Biochemist: How does a nanobody hold a mostly helical surface where greasy leucine and isoleucine side chains lie among charges and amides? It has to cover the hydrocarbon without stranding the polar groups. The target is a DUF4252 domain-containing protein from Flavobacteriaceae.

Target sequence: MKKIISLIAILFITINTTAQIKEVSIDSKKNTKKTVRISNINLLGNLIGQLNKESNKDFYSMSYKDFKNTDQSDIKTFAIGNKETVKQYRDIMLTMILNKTNEKTIELEGNTISFKRKSNSIETLITNKDGKTSKMKWITKKHINILFPANKLN

Starting nanobody: QVQLVESGGGLVQTGDSLRLSCAASGRTEDIDVMGWFRQAPGKERELVAAIYQLSGSTYYADFAKGRFTISRDNAKNMLYLRMSSLKPEDTAVYYCAADLVTSTSGTGDFFDYWGQGTQVTVSS

A model of the two together, with the target as the first chain:
């Protein structure tokens, strides 16, 4: 079994290790699964994004406040995959900014991830298997570099 | 802080191949993304290809796919663009560009550092 890290592979790969979308919320309350915070951005009490890694395996996820449904307690999480998948995920957003691509959609860990660009910023819409959607706040190229720090992903 | 110097441009004929080089100096350890752009007279500057240091991934504009190859030699701090099957519409000034992991650019520009450019002219 091989994980494919190209943009095309990201669109069509089913990753065998699936993290629950709400698992980071559960982990913050239960101590049953250890994750390490790699990076985060908080603005005015709102979680814009947080990259997490499971302590004992090469598996990453993204936690965020849902800016589509504005309940303050509603922190969402989606699985990304291994370190190589994280690098490719970052590069999708950077490449959209670089070549001025307006929209792109990928399939990732059972979720549909839809990116939209405005100038140097990326908006991310997450649609789960049940068709429920949530949204990250727009992040700039600078925010992408903070959330996906090269010195921790090399 | 980073200096970029292109070379390898020139006058060639339709169908020829040409390799452009870009020598990077200064704080090259902070470079994350390098790319090639081109600008023909009266046209906007356009991205040709890019290469990401962190992932090793490459990107190519549609007109470059299958004809151009971007590559990087980290030991020599060199970026290359091999261009084959050249056409008159490839005539342009070609620029090398670099972006650092600590990006300090304003809101409009992806790349902070630019070379002076090298002319490529493809005759019929």

Structural biologist: Every structure and binding outcome here is predicted rather than measured. Numbering runs sequentially along each chain, without an antibody scheme. At the start, the binder's CDR1 meets target R90, its CDR2 lies along the target helix from K87 to N99, and its CDR3 reaches target L98 and K141.

Biochemist: Call the best design so far the reference, beginning with that one. Would D32P/F110L in the binder be a gain or a loss for binding?

Structural biologist: A large predicted loss. In CDR1, D32 forms a salt bridge with target R90, while F110 in CDR3 rests against target L94, I97, L98 and K141. Proline removes the charge and leucine the aromatic ring. The variant cannot be placed reliably on the target, and either mutation could be responsible.

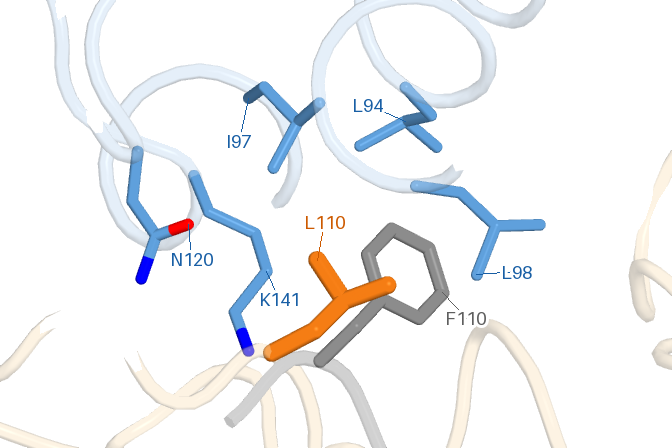
F110L beside target L94, I97, L98 and K141, with the old side chain gray, the new one orange and target residues blue. In every panel, a dashed line is a polar contact in that particular model; only those that persist from model to model count as bonds in the text.

Biochemist: Rate Y52I/S57G: helps, hurts, or neutral?

Structural biologist: It helps greatly in the prediction, and becomes the reference. Both positions are in CDR2. Y52 lies against target D91 and L94 and hydrogen-bonds to target T95; isoleucine keeps only the D91 contact. Position 57 grazes target D91 before and after. Nearby, binder Y59 gains a hydrogen bond to target D91 and stops leaning on target N99. Smaller side chains may let the loop settle better, though the contacts alone hardly explain so large a gain.

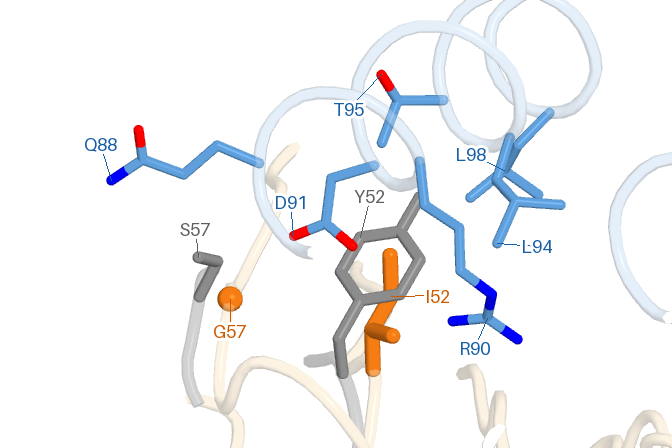
Y52I/S57G with target D91, L94 and T95.

Biochemist: Will the target be bound less tightly after G108S/F110I?

Structural biologist: Yes, far less tightly, as modelled. These CDR3 residues both make backbone hydrogen bonds, G108 to target N120 and F110 to target K141. No dependable pose emerges afterward. Branched isoleucine may fit the phenyl ring's site poorly, or serine may restrict the loop.

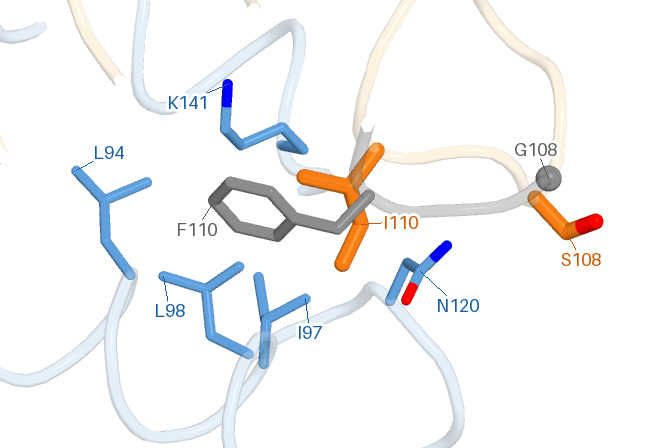
G108S/F110I with target I97, L98, N120 and K141.

Biochemist: What happens to binding in the S55R/D99E variant?

Structural biologist: It is expected to fall sharply. S55 in CDR2 hydrogen-bonds to target D91, and D99 in CDR3 pairs with the charge of target K141. Arginine and glutamate look complementary to those partners, yet the complex becomes uncertain. Their extra length may matter more than their charge.

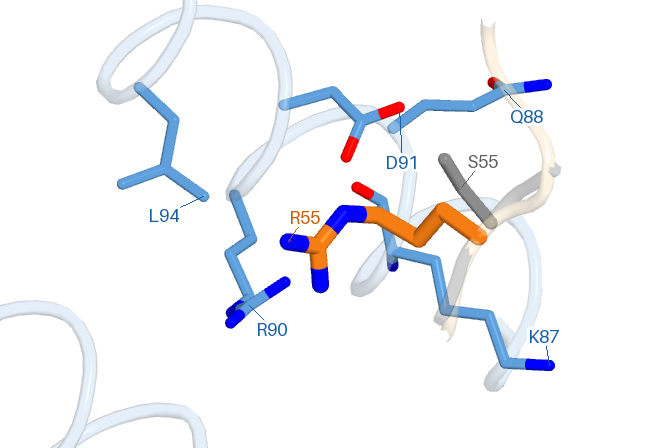
S55R overlaid on the reference pose, near target K87, R90 and D91.

Biochemist: If you tried A50V/I52Y/Y59G/F110W, what would you anticipate?

Structural biologist: A steep decline in predicted binding. In CDR2, A50 skims target L98, I52 touches target D91, and Y59 contacts target D91 and T95. The variant enlarges the first two, strips away the Y59 ring and puts a bulkier ring at 110. With no trustworthy placement, I cannot separate crowding from lost contact.

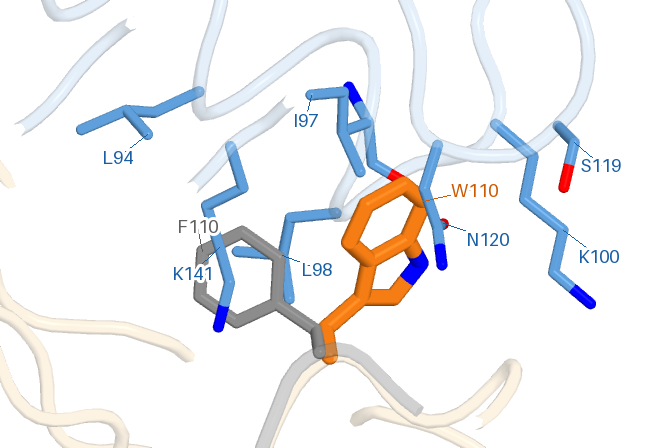
F110W superimposed on the reference pose, with target L94, I97, L98 and K141.

Biochemist: Does S55Y/V101H strengthen the binder's hold?

Structural biologist: No, computed binding gets much weaker. S55 offers target D91 a small hydroxyl, while V101 in CDR3 brushes target R90, N145 and A150. Rings may be too bulky at one or both positions, but their contacts are unresolved.

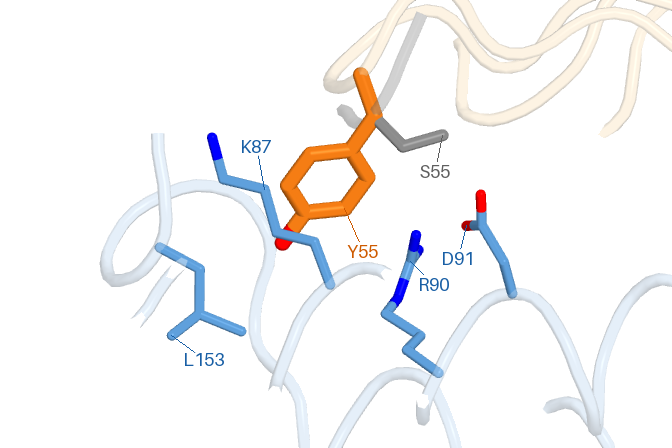
S55Y laid onto the reference pose, beside target K87, R90, D91 and L153.

Biochemist: Would I52Y/Y59T/V101I/F110M be a gain or a loss?

Structural biologist: A heavy loss, by prediction. Tyrosine returns at 52 and position 101 grows slightly, while the binder gives up the rings covering target T95 and the patch around target L98. Threonine and flexible methionine may not replace those flat surfaces, although there is no credible pose to check.

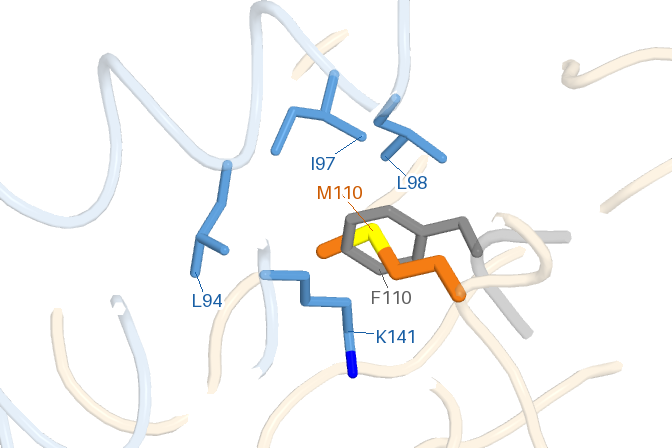
F110M with target L94, I97, L98 and K141.

Biochemist: How would you rate G57N/S103D?

Structural biologist: It hurts predicted binding badly. Binder G57 only grazes target D91, whereas asparagine hydrogen-bonds to it. In CDR3, S103 skims target K141 and K142, and aspartate makes a salt bridge to the latter. Binder I52, V101 and T104 also gain contact with target L94, A150 and I146, respectively. These additions do not explain the result; perhaps dehydrating polar groups or losing glycine's flexibility costs more than they return.

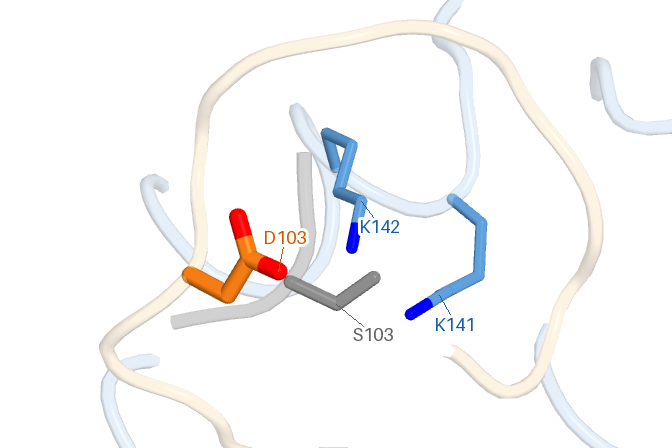
S103D with target K141 and K142.

Biochemist: Will the target be bound less tightly after D32N/T104D?

Structural biologist: No, more tightly according to the prediction, so this is the new reference. Position 32 trades its salt bridge with target R90 for hydrogen bonds to target R90 and N145. An amide both donates and accepts, which may suit that pair. In CDR3, T104 has no stable contact, and aspartate just reaches target K142. Either mutation could supply the benefit.

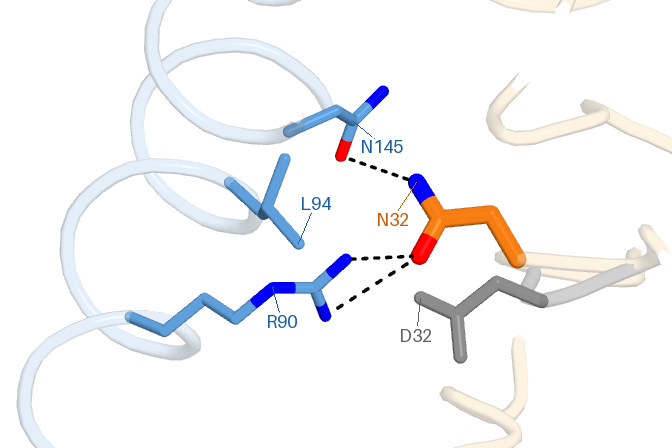
D32N with target R90, L94 and N145.

Biochemist: What happens to binding with A50S/S55H/Y59D/G108N?

Structural biologist: It is predicted to drop a long way, with no settled pose. Binder A50 borders target L98, S55 bonds to target D91, Y59 covers target T95, and the G108 backbone bonds to target N120. Added polarity near the leucine or an acid near the aspartate could be unfavorable, among several possibilities.

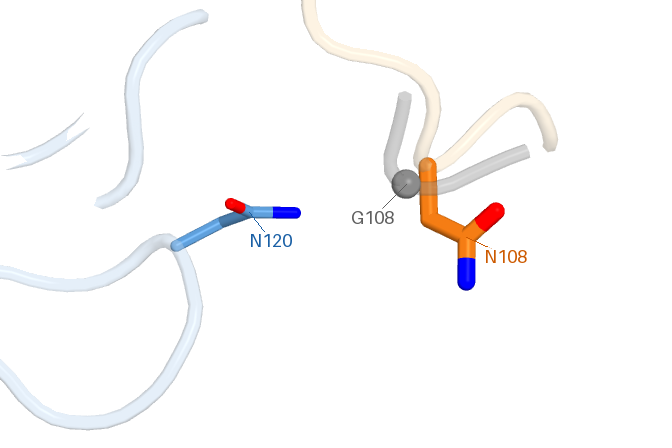
G108N overlaid on the reference pose, next to target N120.

Biochemist: What would you anticipate from L54H/Y59V/D99S/L100R?

Structural biologist: A severe decline in modelled binding. L54 in CDR2 nestles among target K87, R90, A150, L153 and N154, where histidine may be too polar. The variant also loses the Y59 ring and the acid that pairs with target K141, and adds a positive charge at CDR3 position 100, beside target N145. Its own contacts cannot be assigned.

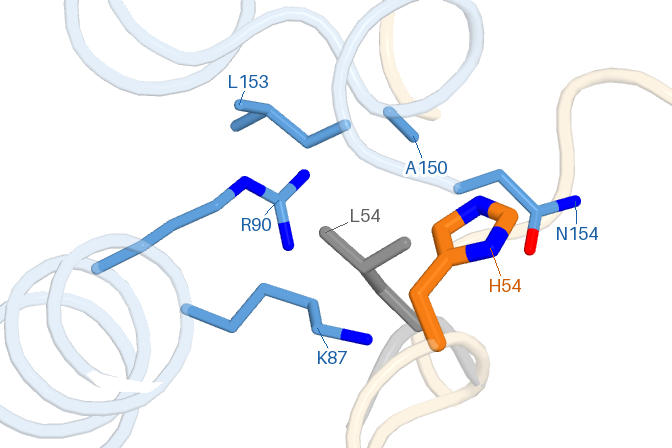
L54H laid onto the reference pose, among target K87, R90, A150, L153 and N154.

Biochemist: Does N32D/S55A strengthen the hold on the target?

Structural biologist: No, predicted binding is far weaker, and the placement is unreliable. The binder loses the amide linking target R90 and N145, and the hydroxyl that bonds to target D91. Earlier designs dock with D32, so I suspect the missing hydroxyl, though S55A is not tested alone.

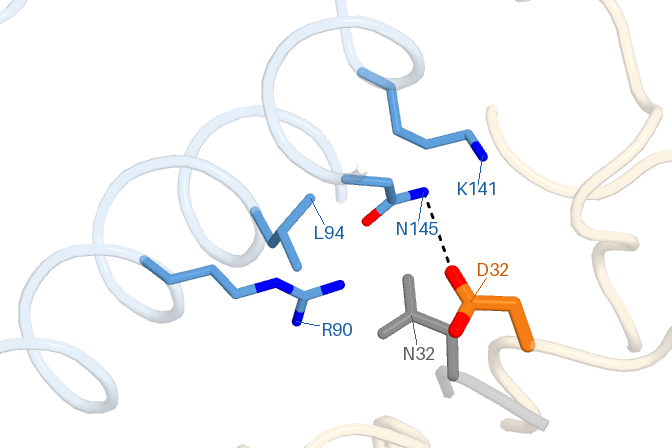
N32D with target R90, L94, K141 and N145.

Biochemist: Would L54F/F110I be a gain or a loss?

Structural biologist: A major computed loss. Binder L54 fits beside target A150 and L153, and F110 against target I97, L98 and K141. Both replacements remain hydrophobic, yet no convincing complex forms, suggesting that shape matters at one or both sites.

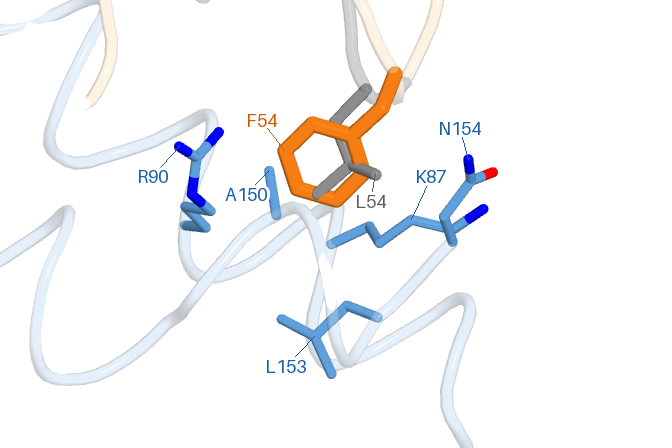
L54F superimposed on the reference pose, with target K87, R90, A150 and L153.

Biochemist: Rate N32D/I52Y: helps, hurts, or neutral?

Structural biologist: It hurts, the prediction says. D32 recovers the salt bridge to target R90 but lacks the bond to target N145. Y52 regains contact with target L94 and hydrogen bonds to target T95. Elsewhere, binder S55 picks up target K87, while F110 loses its backbone hydrogen bond to target K141. Restoring these starting residues may add local contacts at the expense of the overall fit.

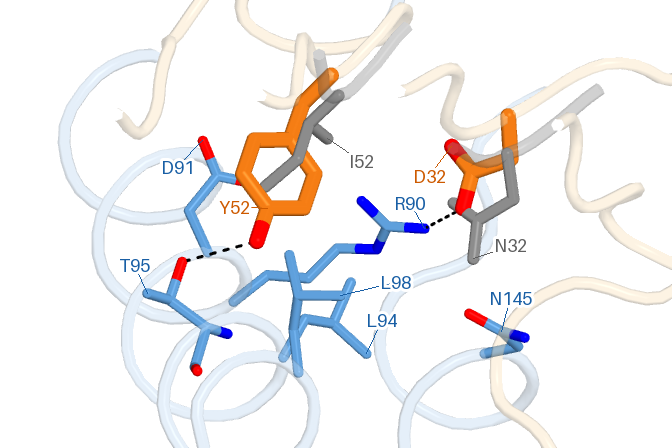
N32D/I52Y with target R90, D91, L94, T95 and N145.

Biochemist: Will binding be less tight after N32D/I52V/G108N/F110M?

Structural biologist: Yes, it is expected to be much less tight. The mutations remove the amide bonded to target R90 and N145, shorten the side chain on target D91, replace the glycine bonded to target N120, and take the ring off target I97 and L98. The new geometry is too uncertain to single out a cause.

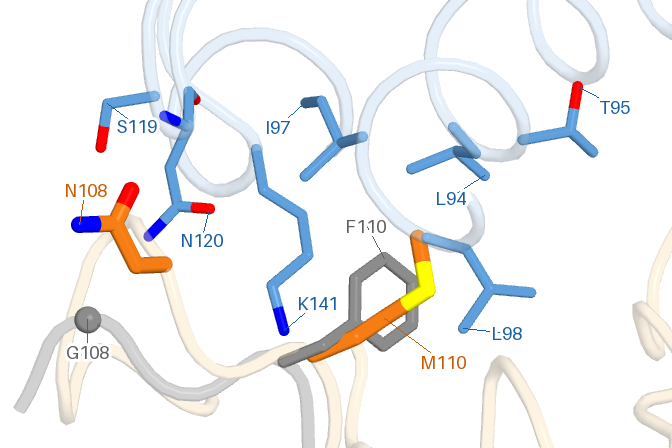
G108N/F110M overlaid on the reference pose, near target I97, L98, N120 and K141.

Biochemist: What happens to binding in the V101L/T102D/S105N/G108L variant?

Structural biologist: It goes up in the prediction, and these CDR3 mutations join the reference. Where V101 makes only glancing contacts, leucine sits against target N145 and A150 and makes a backbone hydrogen bond to that asparagine. Position 102 has no steady partner either way, and N105 newly brushes target N120 and K141. L108 loses glycine's bond to target N120 and merely grazes it, so glycine is not essential there. The longer reach at 101 is a plausible source of the gain, but nothing isolates it.

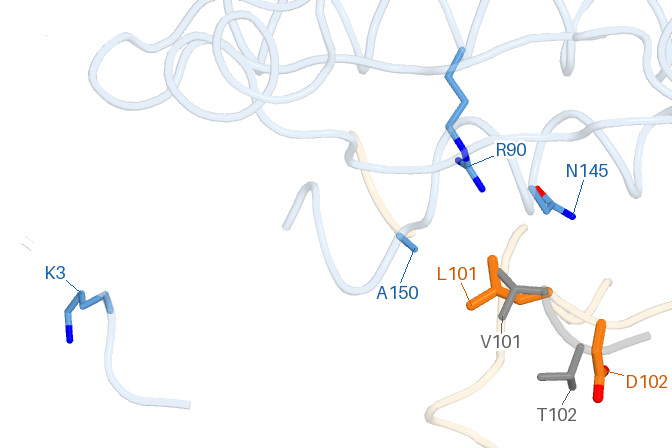
V101L/T102D with target K3, R90, N145 and A150.

Biochemist: If you tried Y59F/L100K, what outcome would you anticipate?

Structural biologist: A large decline in computed binding, with no secure placement. In this reference, binder Y59 leans on target N99 and L100 lightly touches target N145. Phenylalanine keeps the ring but drops the hydroxyl, while lysine brings positive charge toward an already basic region. Either could be the problem.

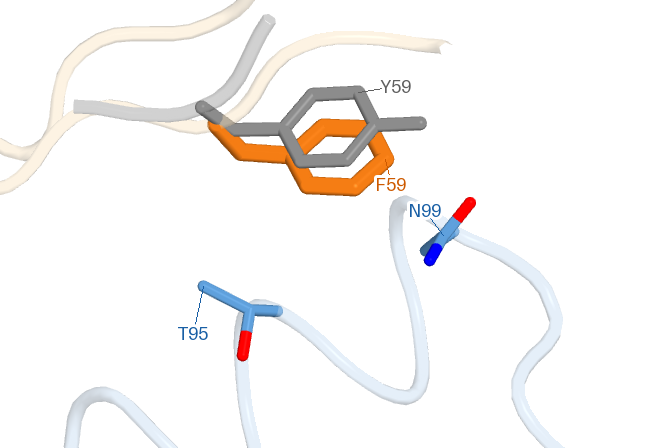
Y59F with target T95 and N99.

Biochemist: Which design comes out best overall?

Structural biologist: The one carrying D32N/Y52I/S57G/V101L/T102D/T104D/S105N/G108L. It is predicted to bind far better than the start, with a confidently modelled interface.

Its sequence: QVQLVESGGGLVQTGDSLRLSCAASGRTEDINVMGWFRQAPGKERELVAAIIQLSGGTYYADFAKGRFTISRDNAKNMLYLRMSSLKPEDTAVYYCAADLLDSDNGTLDFFDYWGQGTQVTVSS

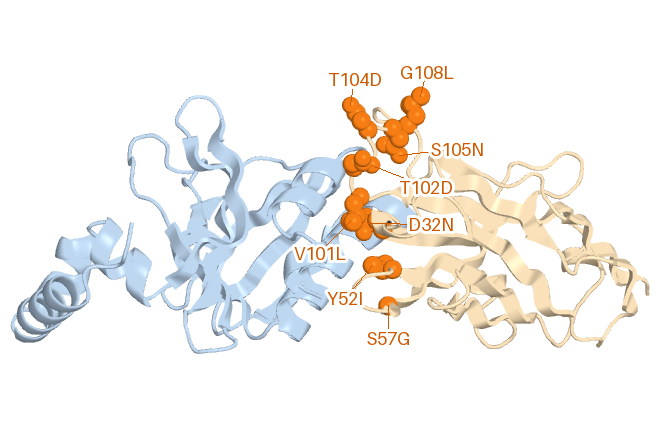
The whole final complex, with the target pale blue, the binder pale orange and side chains that differ from the start as orange spheres.

Biochemist: So what does this target want from a binder?

Structural biologist: The predictions favor well-shaped hydrophobic contacts surrounded by short polar side chains. Binder F110 covers target I97, L98 and K141, with F111 and framework L47 also meeting target L98. Leucine suits binder position 54, between target K87, R90 and the stretch around A150, and position 101, against target N145 and A150. In CDR2, they favor I52 together with G57, and tyrosine at 59.

For polar contacts, they favor binder N32 for target R90 and N145, S55 for target D91, and D99 for target K141. Backbone hydrogen bonds from binder L101, T107 and F110 reach target N145, N120 and K141, respectively.

They argue against replacing binder L54, S55, Y59, D99 or F110, even conservatively, and against a positive charge at 100, although each warning comes from mutations made in combination. Nor do they reward polar contacts for their own sake: a variant can gain a salt bridge and a hydrogen bond and still be predicted to bind far worse.